# Designing a nanobody against RsfS

The target is the ribosomal silencing factor RsfS from Cyanobacteriota.

Target sequence: MLDQTQIQYTTNSPSTVGTSPDETRPLALTIAQAAEDRKGDNIVLLRVSEVCYLADYFVIVTGFSNVQVRAISAEIADQVEEQWQRLPLRVEGQSDASWVVMDYGDVIVHILKPQEREFYNLEAFWGHAERINFSTAPRG

Starting nanobody, numbered sequentially along the chain: QLQLVESGGGLVQAGGSMRLSCAASGSISGYVMGWHRQAPGKQRELVAAINDGGTYYDDSVKGRFTISRDNTKNTVYLQMNSLKVEDTAVYYCARISPISPRRNYWGQGTQVTVSS

Predicted starting complex, target first:
Amino acid sequence: MLDQTQIQYTTNSPSTVGTSPDETRPLALTIAQAAEDRKGDNIVLLRVSEVCYLADYFVIVTGFSNVQVRAISAEIADQVEEQWQRLPLRVEGQSDASWVVMDYGDVIVHILKPQEREFYNLEAFWGHAERINFSTAPRG
Amino acid sequence: QLQLVESGGGLVQAGGSMRLSCAASGSISGYVMGWHRQAPGKQRELVAAINDGGTYYDDSVKGRFTISRDNTKNTVYLQMNSLKVEDTAVYYCARISPISPRRNYWGQGTQVTVSS
């Protein structure tokens, strides 16, 4: 039950439309790093800008327990506020913590437990989006 | 503008069966579809869901309810067997948003009443 608290999705995305630096990808990478700092698993970025009018990137990450899902969400919020001076427009699912969505407007973060990630299968739905695997970095 | 219309609800005695249908005005292929229920004074809760590869059931209905879909008819079904008085609720069909739950499409609901 929502609709009455619609947040201005478009006003945060274009705060620096077309100006340098490009906020969208660096913001998504900040989010991915924050998730990794809290041991988030299988961190994937989907560039959805050409297939979804509501956002430019999805960041998808797995947490293995409700506690870890909440911790990942909190770490992302802390680092984005510190580094970008941005708060999420909305956070959904915090109490149950099986699928948490943090909506920043231009980036939407999905934090899911393993079964929920497999079942909701957002990656298959958005399968035409460019996929960037964050946690496969070769530095290790 | 997707519309979802539930049908098949009504009054049934405990131990009985009932089949709910949800007709969508547009394609449901590729989407997660769900049945939720809301009993008086309670929060709406997910009962069953279906994607292209599998199904999910809340523990309270596992083994008694079966969700299925017919993508060519854009229709989702909930077969409810061994009904209990505690299954009494308004049942809602949803197309689950691939963006966020706030963006789900919901039907108007159909009442299921299980009498002892």

All structures and binding effects described here are computed predictions, not laboratory measurements.

1. What happens when the nanobody takes Val32Ile and Ile99Leu together? The variant is expected to be a much weaker binder, so the starting design remains the parent, the design that later substitutions build on. In it, Val32 in CDR1 rests against target Phe119 and Tyr120, while Ile99 in CDR3 meets target Cys52, Leu54 and Trp126. The variant cannot be placed reliably on RsfS, and neither substitution can be blamed alone.

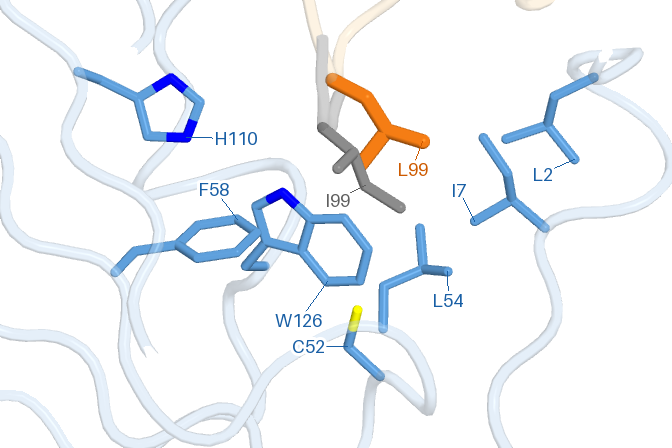
Ile99Leu, with the old side chain in gray, the new one in orange, and target residues including Cys52, Leu54 and Trp126 in blue. The close-ups each come from a single predicted structure, whose polar contacts are dashed; a bond that most other predictions lack is treated as absent in the text.

2. How does Arg102Ala in CDR3 fare? It is expected to enhance affinity, and the variant becomes the parent. Arg102 lies against target Arg90, bringing two positive charges together. Alanine still touches Arg90 and keeps the backbone hydrogen bond to target Glu92, so relief of charge repulsion is the likely benefit. Next door, binder Pro101 gains a contact with target Val101.

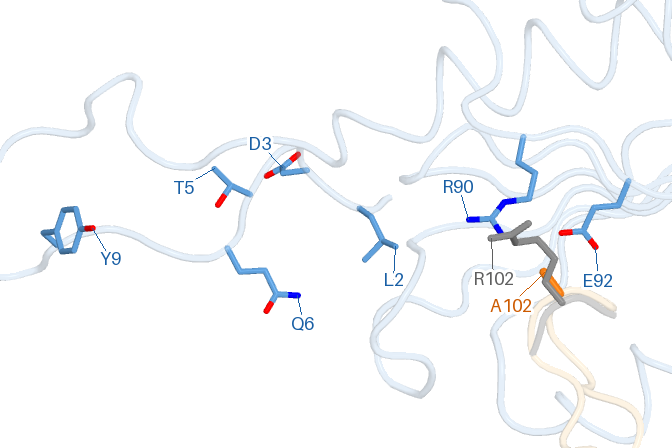
Arg102Ala, shown with target residues including Arg90 and Glu92.

3. What about the neighboring arginine, with Arg103Pro? This is expected to reduce affinity sharply, and the parent stays. Arg103 leans on target Leu54, whereas proline finds no lasting partner. Binder Tyr31, Ile96 and Ile99 also lose touch with target Phe125, Trp99 and Cys52, respectively. Proline restricts the backbone, which may disturb how the whole loop sits.

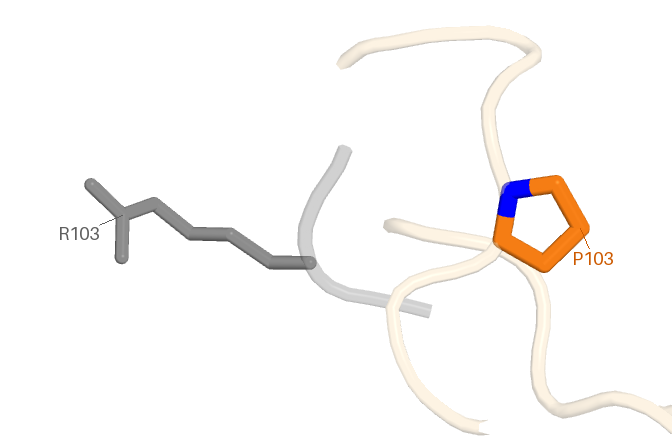
Arg103Pro, with the old binder laid onto the new pose and no target residue close enough to draw.

4. What does Val32Met do in CDR1? The result is expected to be a far weaker binder and is set aside. Methionine touches target Phe119 and Tyr120 just as valine does, but binder Ile96 loses target Trp99, and binder Ile99 loses target Cys52 and Trp126. The longer side chain may keep CDR3 from settling against the surface.

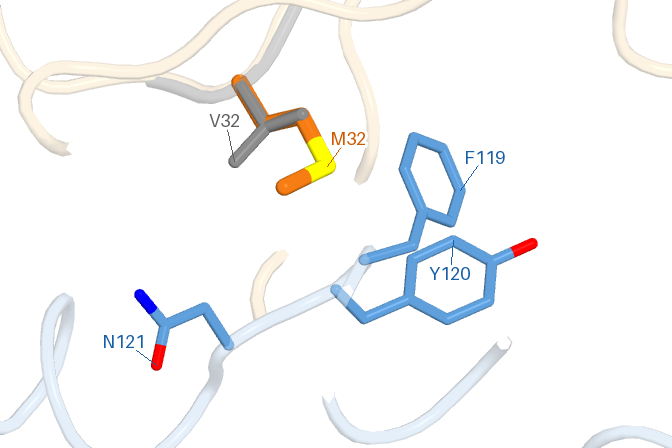
Val32Met beside target Phe119, Tyr120 and Asn121, with the old binder laid onto the new pose.

5. How does the parent respond to Arg103Tyr? With tyrosine it is expected to be a stronger binder, and the substitution is carried forward. The contact with target Leu54 persists, and an aromatic ring plausibly suits that hydrophobic partner better than a charged side chain. Hydrogen bonds also appear from binder Tyr56 to target Glu116 and from the backbone of binder Ile99 to target His110, although binder Ala102 loses its backbone bond to target Glu92.

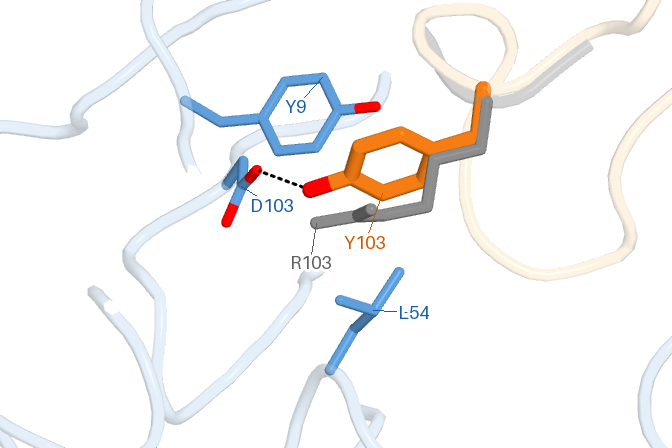
Arg103Tyr near target Tyr9, Leu54 and Asp103, with the old binder laid onto the new pose.

6. What follows from Pro101Leu in CDR3? It is expected to reduce affinity, so proline stays. Both side chains lie against target Glu92, Trp99 and Val101, all in strands, so the contacts do not explain the difference. One possibility is that proline's rigid ring helps hold the loop in shape.

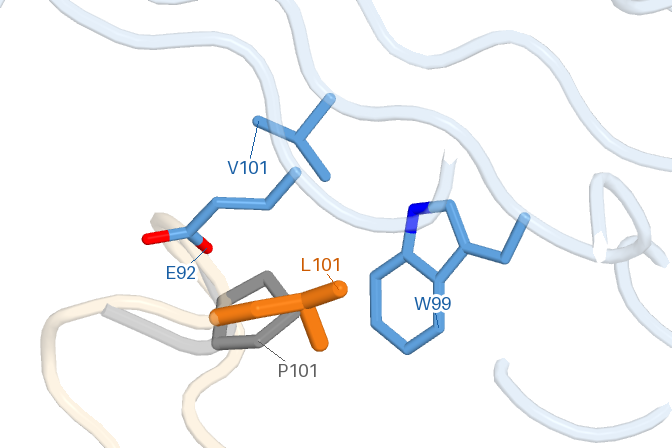
Pro101Leu with target Glu92, Trp99 and Val101.

7. What comes of pairing Thr55Tyr with Pro98Val? The pair is expected to reduce affinity greatly and is dropped. In the parent, Thr55 in CDR2 only grazes target Phe119, while Pro98 in CDR3 nestles against target Phe125 and Trp126 and forms a backbone hydrogen bond to the latter. The variant has no dependable modelled position. Losing the proline is a plausible cause, but this step does not separate the two changes.

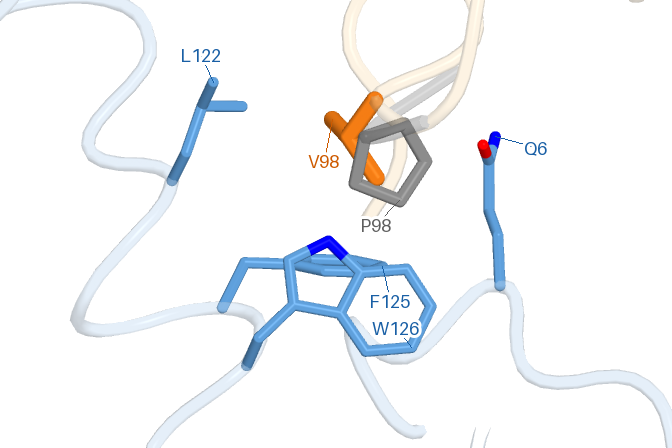
Pro98Val with target Gln6, Leu122, Phe125 and Trp126.

8. And Pro98Ile on its own? This variant is expected to be a much weaker binder, leaving the parent unchanged. Isoleucine still meets target Phe125 and Trp126 and adds Leu122, but the backbone hydrogen bond to Trp126 disappears. Binder Tyr31, Ile96 and Ile99 lose target Phe125, Tyr120 and Cys52, respectively, and binder Asp58 comes near the like-charged target Asp96. Proline seems to supply a backbone geometry that hydrophobic bulk cannot replace.

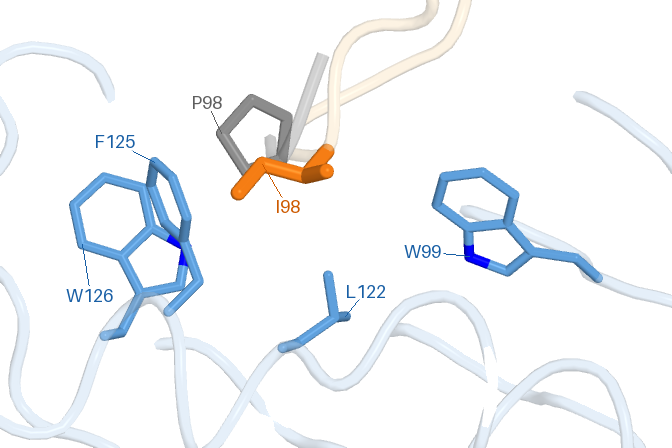
Pro98Ile with target Trp99, Leu122, Phe125 and Trp126.

9. What is the effect of Asn51Met in CDR2? It is expected to reduce affinity severely, and asparagine is retained. Asn51 touches target Phe119 and forms a hydrogen bond to its backbone. Methionine has no side-chain group that can donate such a bond, which may be why the variant finds no convincing placement on the target.

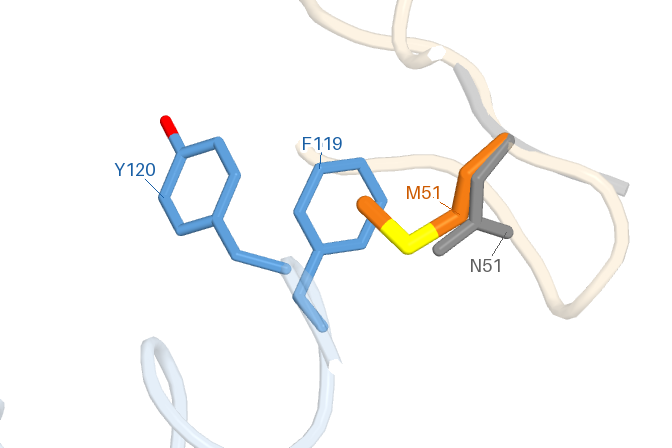
Asn51Met beside target Phe119 and Tyr120, with the variant laid onto the earlier design's pose.

10. Where do Gly54Ser and Ile99Val lead together? They are expected to enhance affinity, and both enter the parent. Binder position 54 in CDR2 only brushes target Phe119, before and after. Val99 gives up isoleucine's contact with target Cys52 but keeps Leu54, Phe58, Trp126 and the backbone hydrogen bond to His110. The smaller side chain may fit this hydrophobic patch more comfortably, though the contacts show no clear gain and neither substitution can claim the credit alone.

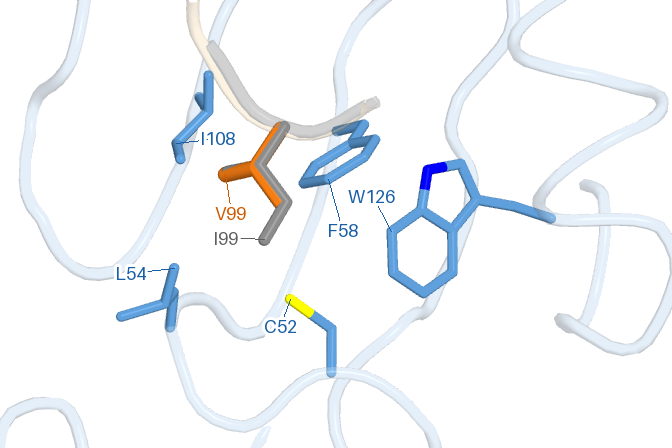
Ile99Val with target Cys52, Leu54, Phe58, Ile108 and Trp126.

11. How does Tyr103Pro play out in this parent? The design is expected to be a far weaker binder, so tyrosine stays. By now Tyr103 both touches target Leu54 and hydrogen-bonds to target Arg90, and proline sustains neither interaction. The nanobody shifts: its Ser100 gains a hydrogen bond to target Glu92, but its Tyr56 loses target Gln115 and Glu116. As in step 3, proline here appears to unsettle distant contacts.

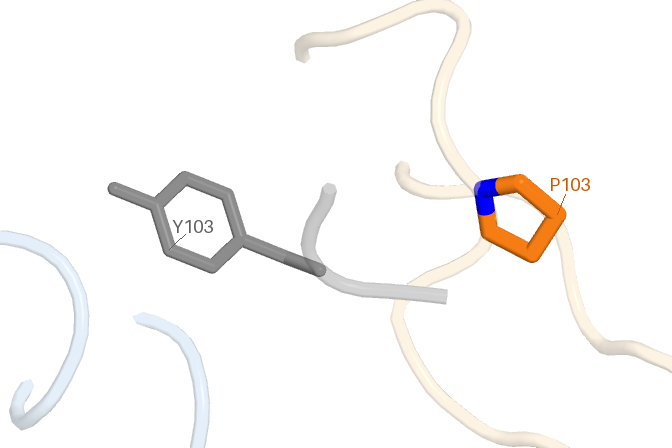
Tyr103Pro, with the old binder laid onto the new pose and no target residue near enough to show.

12. What do Ala49Val and Ser54Thr do in CDR2? Together they are expected to reduce affinity substantially, and neither is kept. Binder position 49 still presses against target Phe119, and position 54 still skims it. However, binder Val32 loses Phe119, and binder Tyr56 no longer lies snugly against target Glu116. Added bulk around Phe119 may displace these neighbors, though the two substitutions are not tested separately.

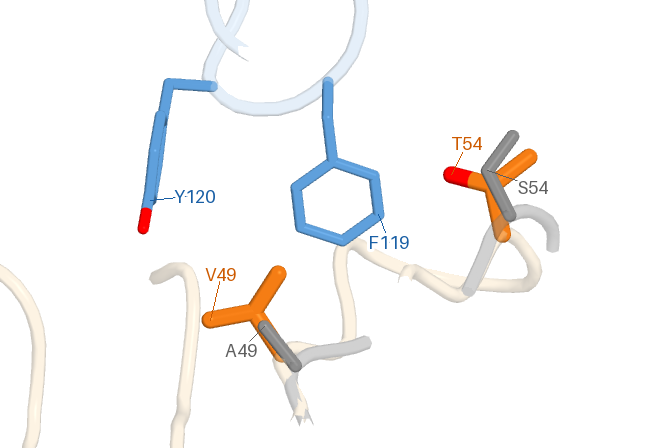
Ala49Val and Ser54Thr with target Phe119 and Tyr120.

13. What changes with Val99Tyr? The variant is expected to be a much weaker binder, and valine remains. Tyrosine keeps target Leu54, Phe58 and the backbone bond to His110, reaches Cys52 and Ile108, and adds a hydrogen bond to the Leu54 backbone. Yet it loses target Trp126, and binder Tyr103 loses target Leu54. The large ring seems to make its new contacts at the expense of more valuable ones.

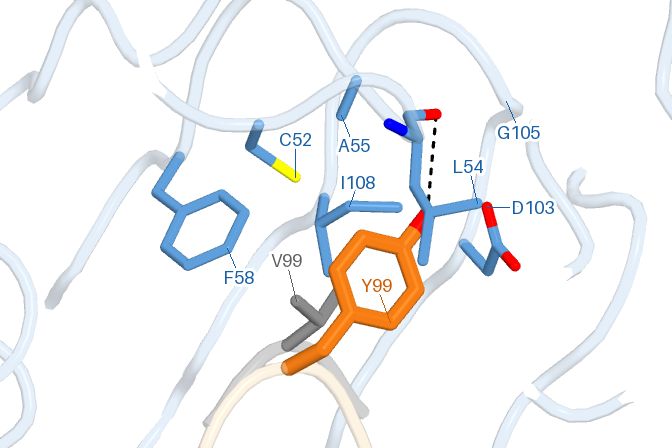
Val99Tyr with target residues including Cys52, Leu54, Phe58 and Ile108.

14. How do Pro101Leu and Tyr103Asp behave in combination? They are expected to reduce affinity greatly, so the parent stands. The nanobody adopts a different pose. Its Leu101 keeps proline's partners, target Glu92, Trp99 and Val101, and adds a backbone hydrogen bond to Glu92, but its Asp103 holds neither target Leu54 nor Arg90. A short, charged side chain is probably a poor match for Leu54, although Pro101Leu is already unfavorable alone in step 6.

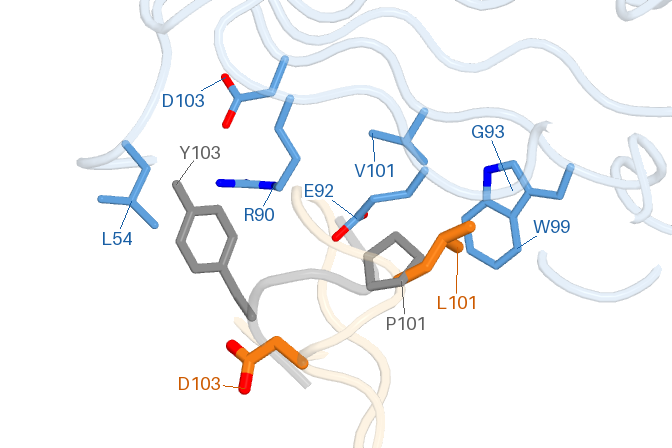
Pro101Leu and Tyr103Asp with target residues including Leu54, Arg90, Glu92, Trp99 and Val101.

15. What does Ser54Arg bring to CDR2? It is expected to leave affinity about the same, and serine is kept. Where serine hardly reaches target Phe119, arginine lies against it and hydrogen-bonds to the backbone of target Glu118. The cost of ordering and partly desolvating a long, charged side chain may cancel these gains.

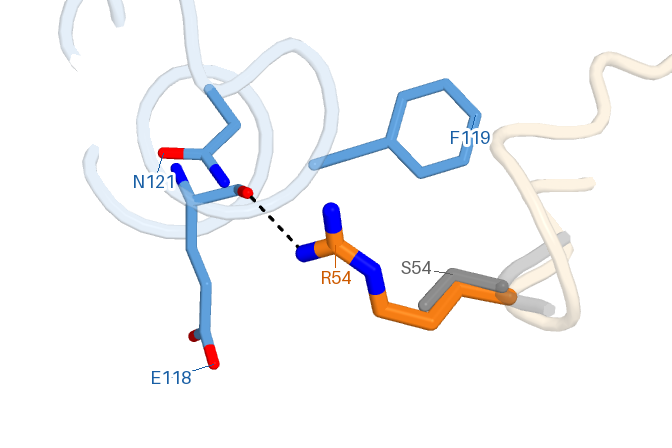
Ser54Arg with target Glu118, Phe119 and Asn121.

16. What results from Pro98Thr together with Val99Gln? This design is expected to be a far weaker binder and is not adopted. In the parent, Pro98 and Val99 between them cover target Leu54, Phe58, Phe125 and Trp126, with backbone hydrogen bonds to Trp126 and His110. No trustworthy arrangement emerges for the variant. Polar side chains probably suit this hydrophobic surface poorly, but their separate effects are unknown.

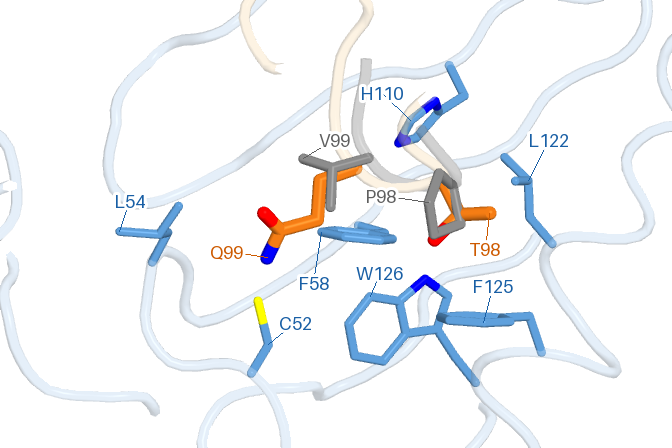
Pro98Thr and Val99Gln with target residues including Leu54, Phe58, His110, Phe125 and Trp126.

The best design overall comes from step 10 and carries Gly54Ser, Ile99Val, Arg102Ala and Arg103Tyr. It is expected to be a much stronger binder than the starting nanobody, and its interface is predicted with confidence.

Final sequence: QLQLVESGGGLVQAGGSMRLSCAASGSISGYVMGWHRQAPGKQRELVAAINDGSTYYDDSVKGRFTISRDNTKNTVYLQMNSLKVEDTAVYYCARISPVSPAYNYWGQGTQVTVSS

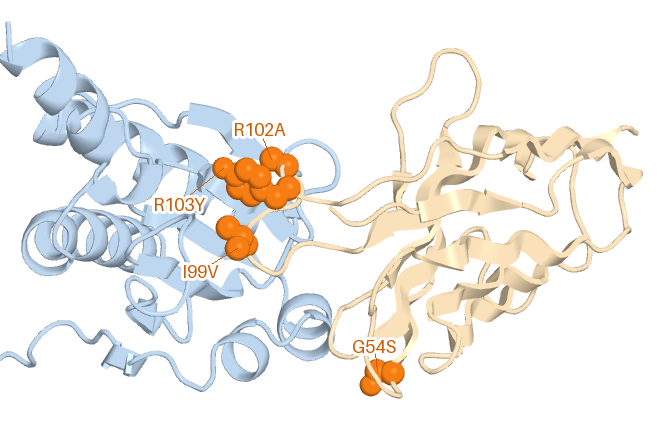
The whole final complex, with the target in pale blue, the binder in pale orange, and side chains that differ from the start as orange spheres.

The predictions favor a CDR3 that meets the hydrophobic surface of RsfS with compact, well-positioned side chains. Binder Pro98 sits against target Phe125 and Trp126, binder Val99 against target Leu54, Phe58 and Trp126, and binder Pro101 against target Glu92, Trp99 and Val101. Near target Arg90, the binder does better with a small, neutral alanine at 102 and a tyrosine at 103, which can touch target Leu54 while hydrogen-bonding to Arg90.

Around target Phe119 and Tyr120, the predictions favor keeping the binder's modestly sized Val32 and Ala49, with Asn51 as a hydrogen-bond partner for the target backbone. Binder Tyr31, Tyr56 and Ile96 also make contacts but are never varied, while binder position 54 accepts serine or arginine about equally. The changes to avoid in the binder are methionine at 32 or 51, a large ring at 99, positive charge at 102, proline at 103, and replacement of the prolines at 98 and 101. Extra local contacts are not favored when they come at the cost of the fit elsewhere.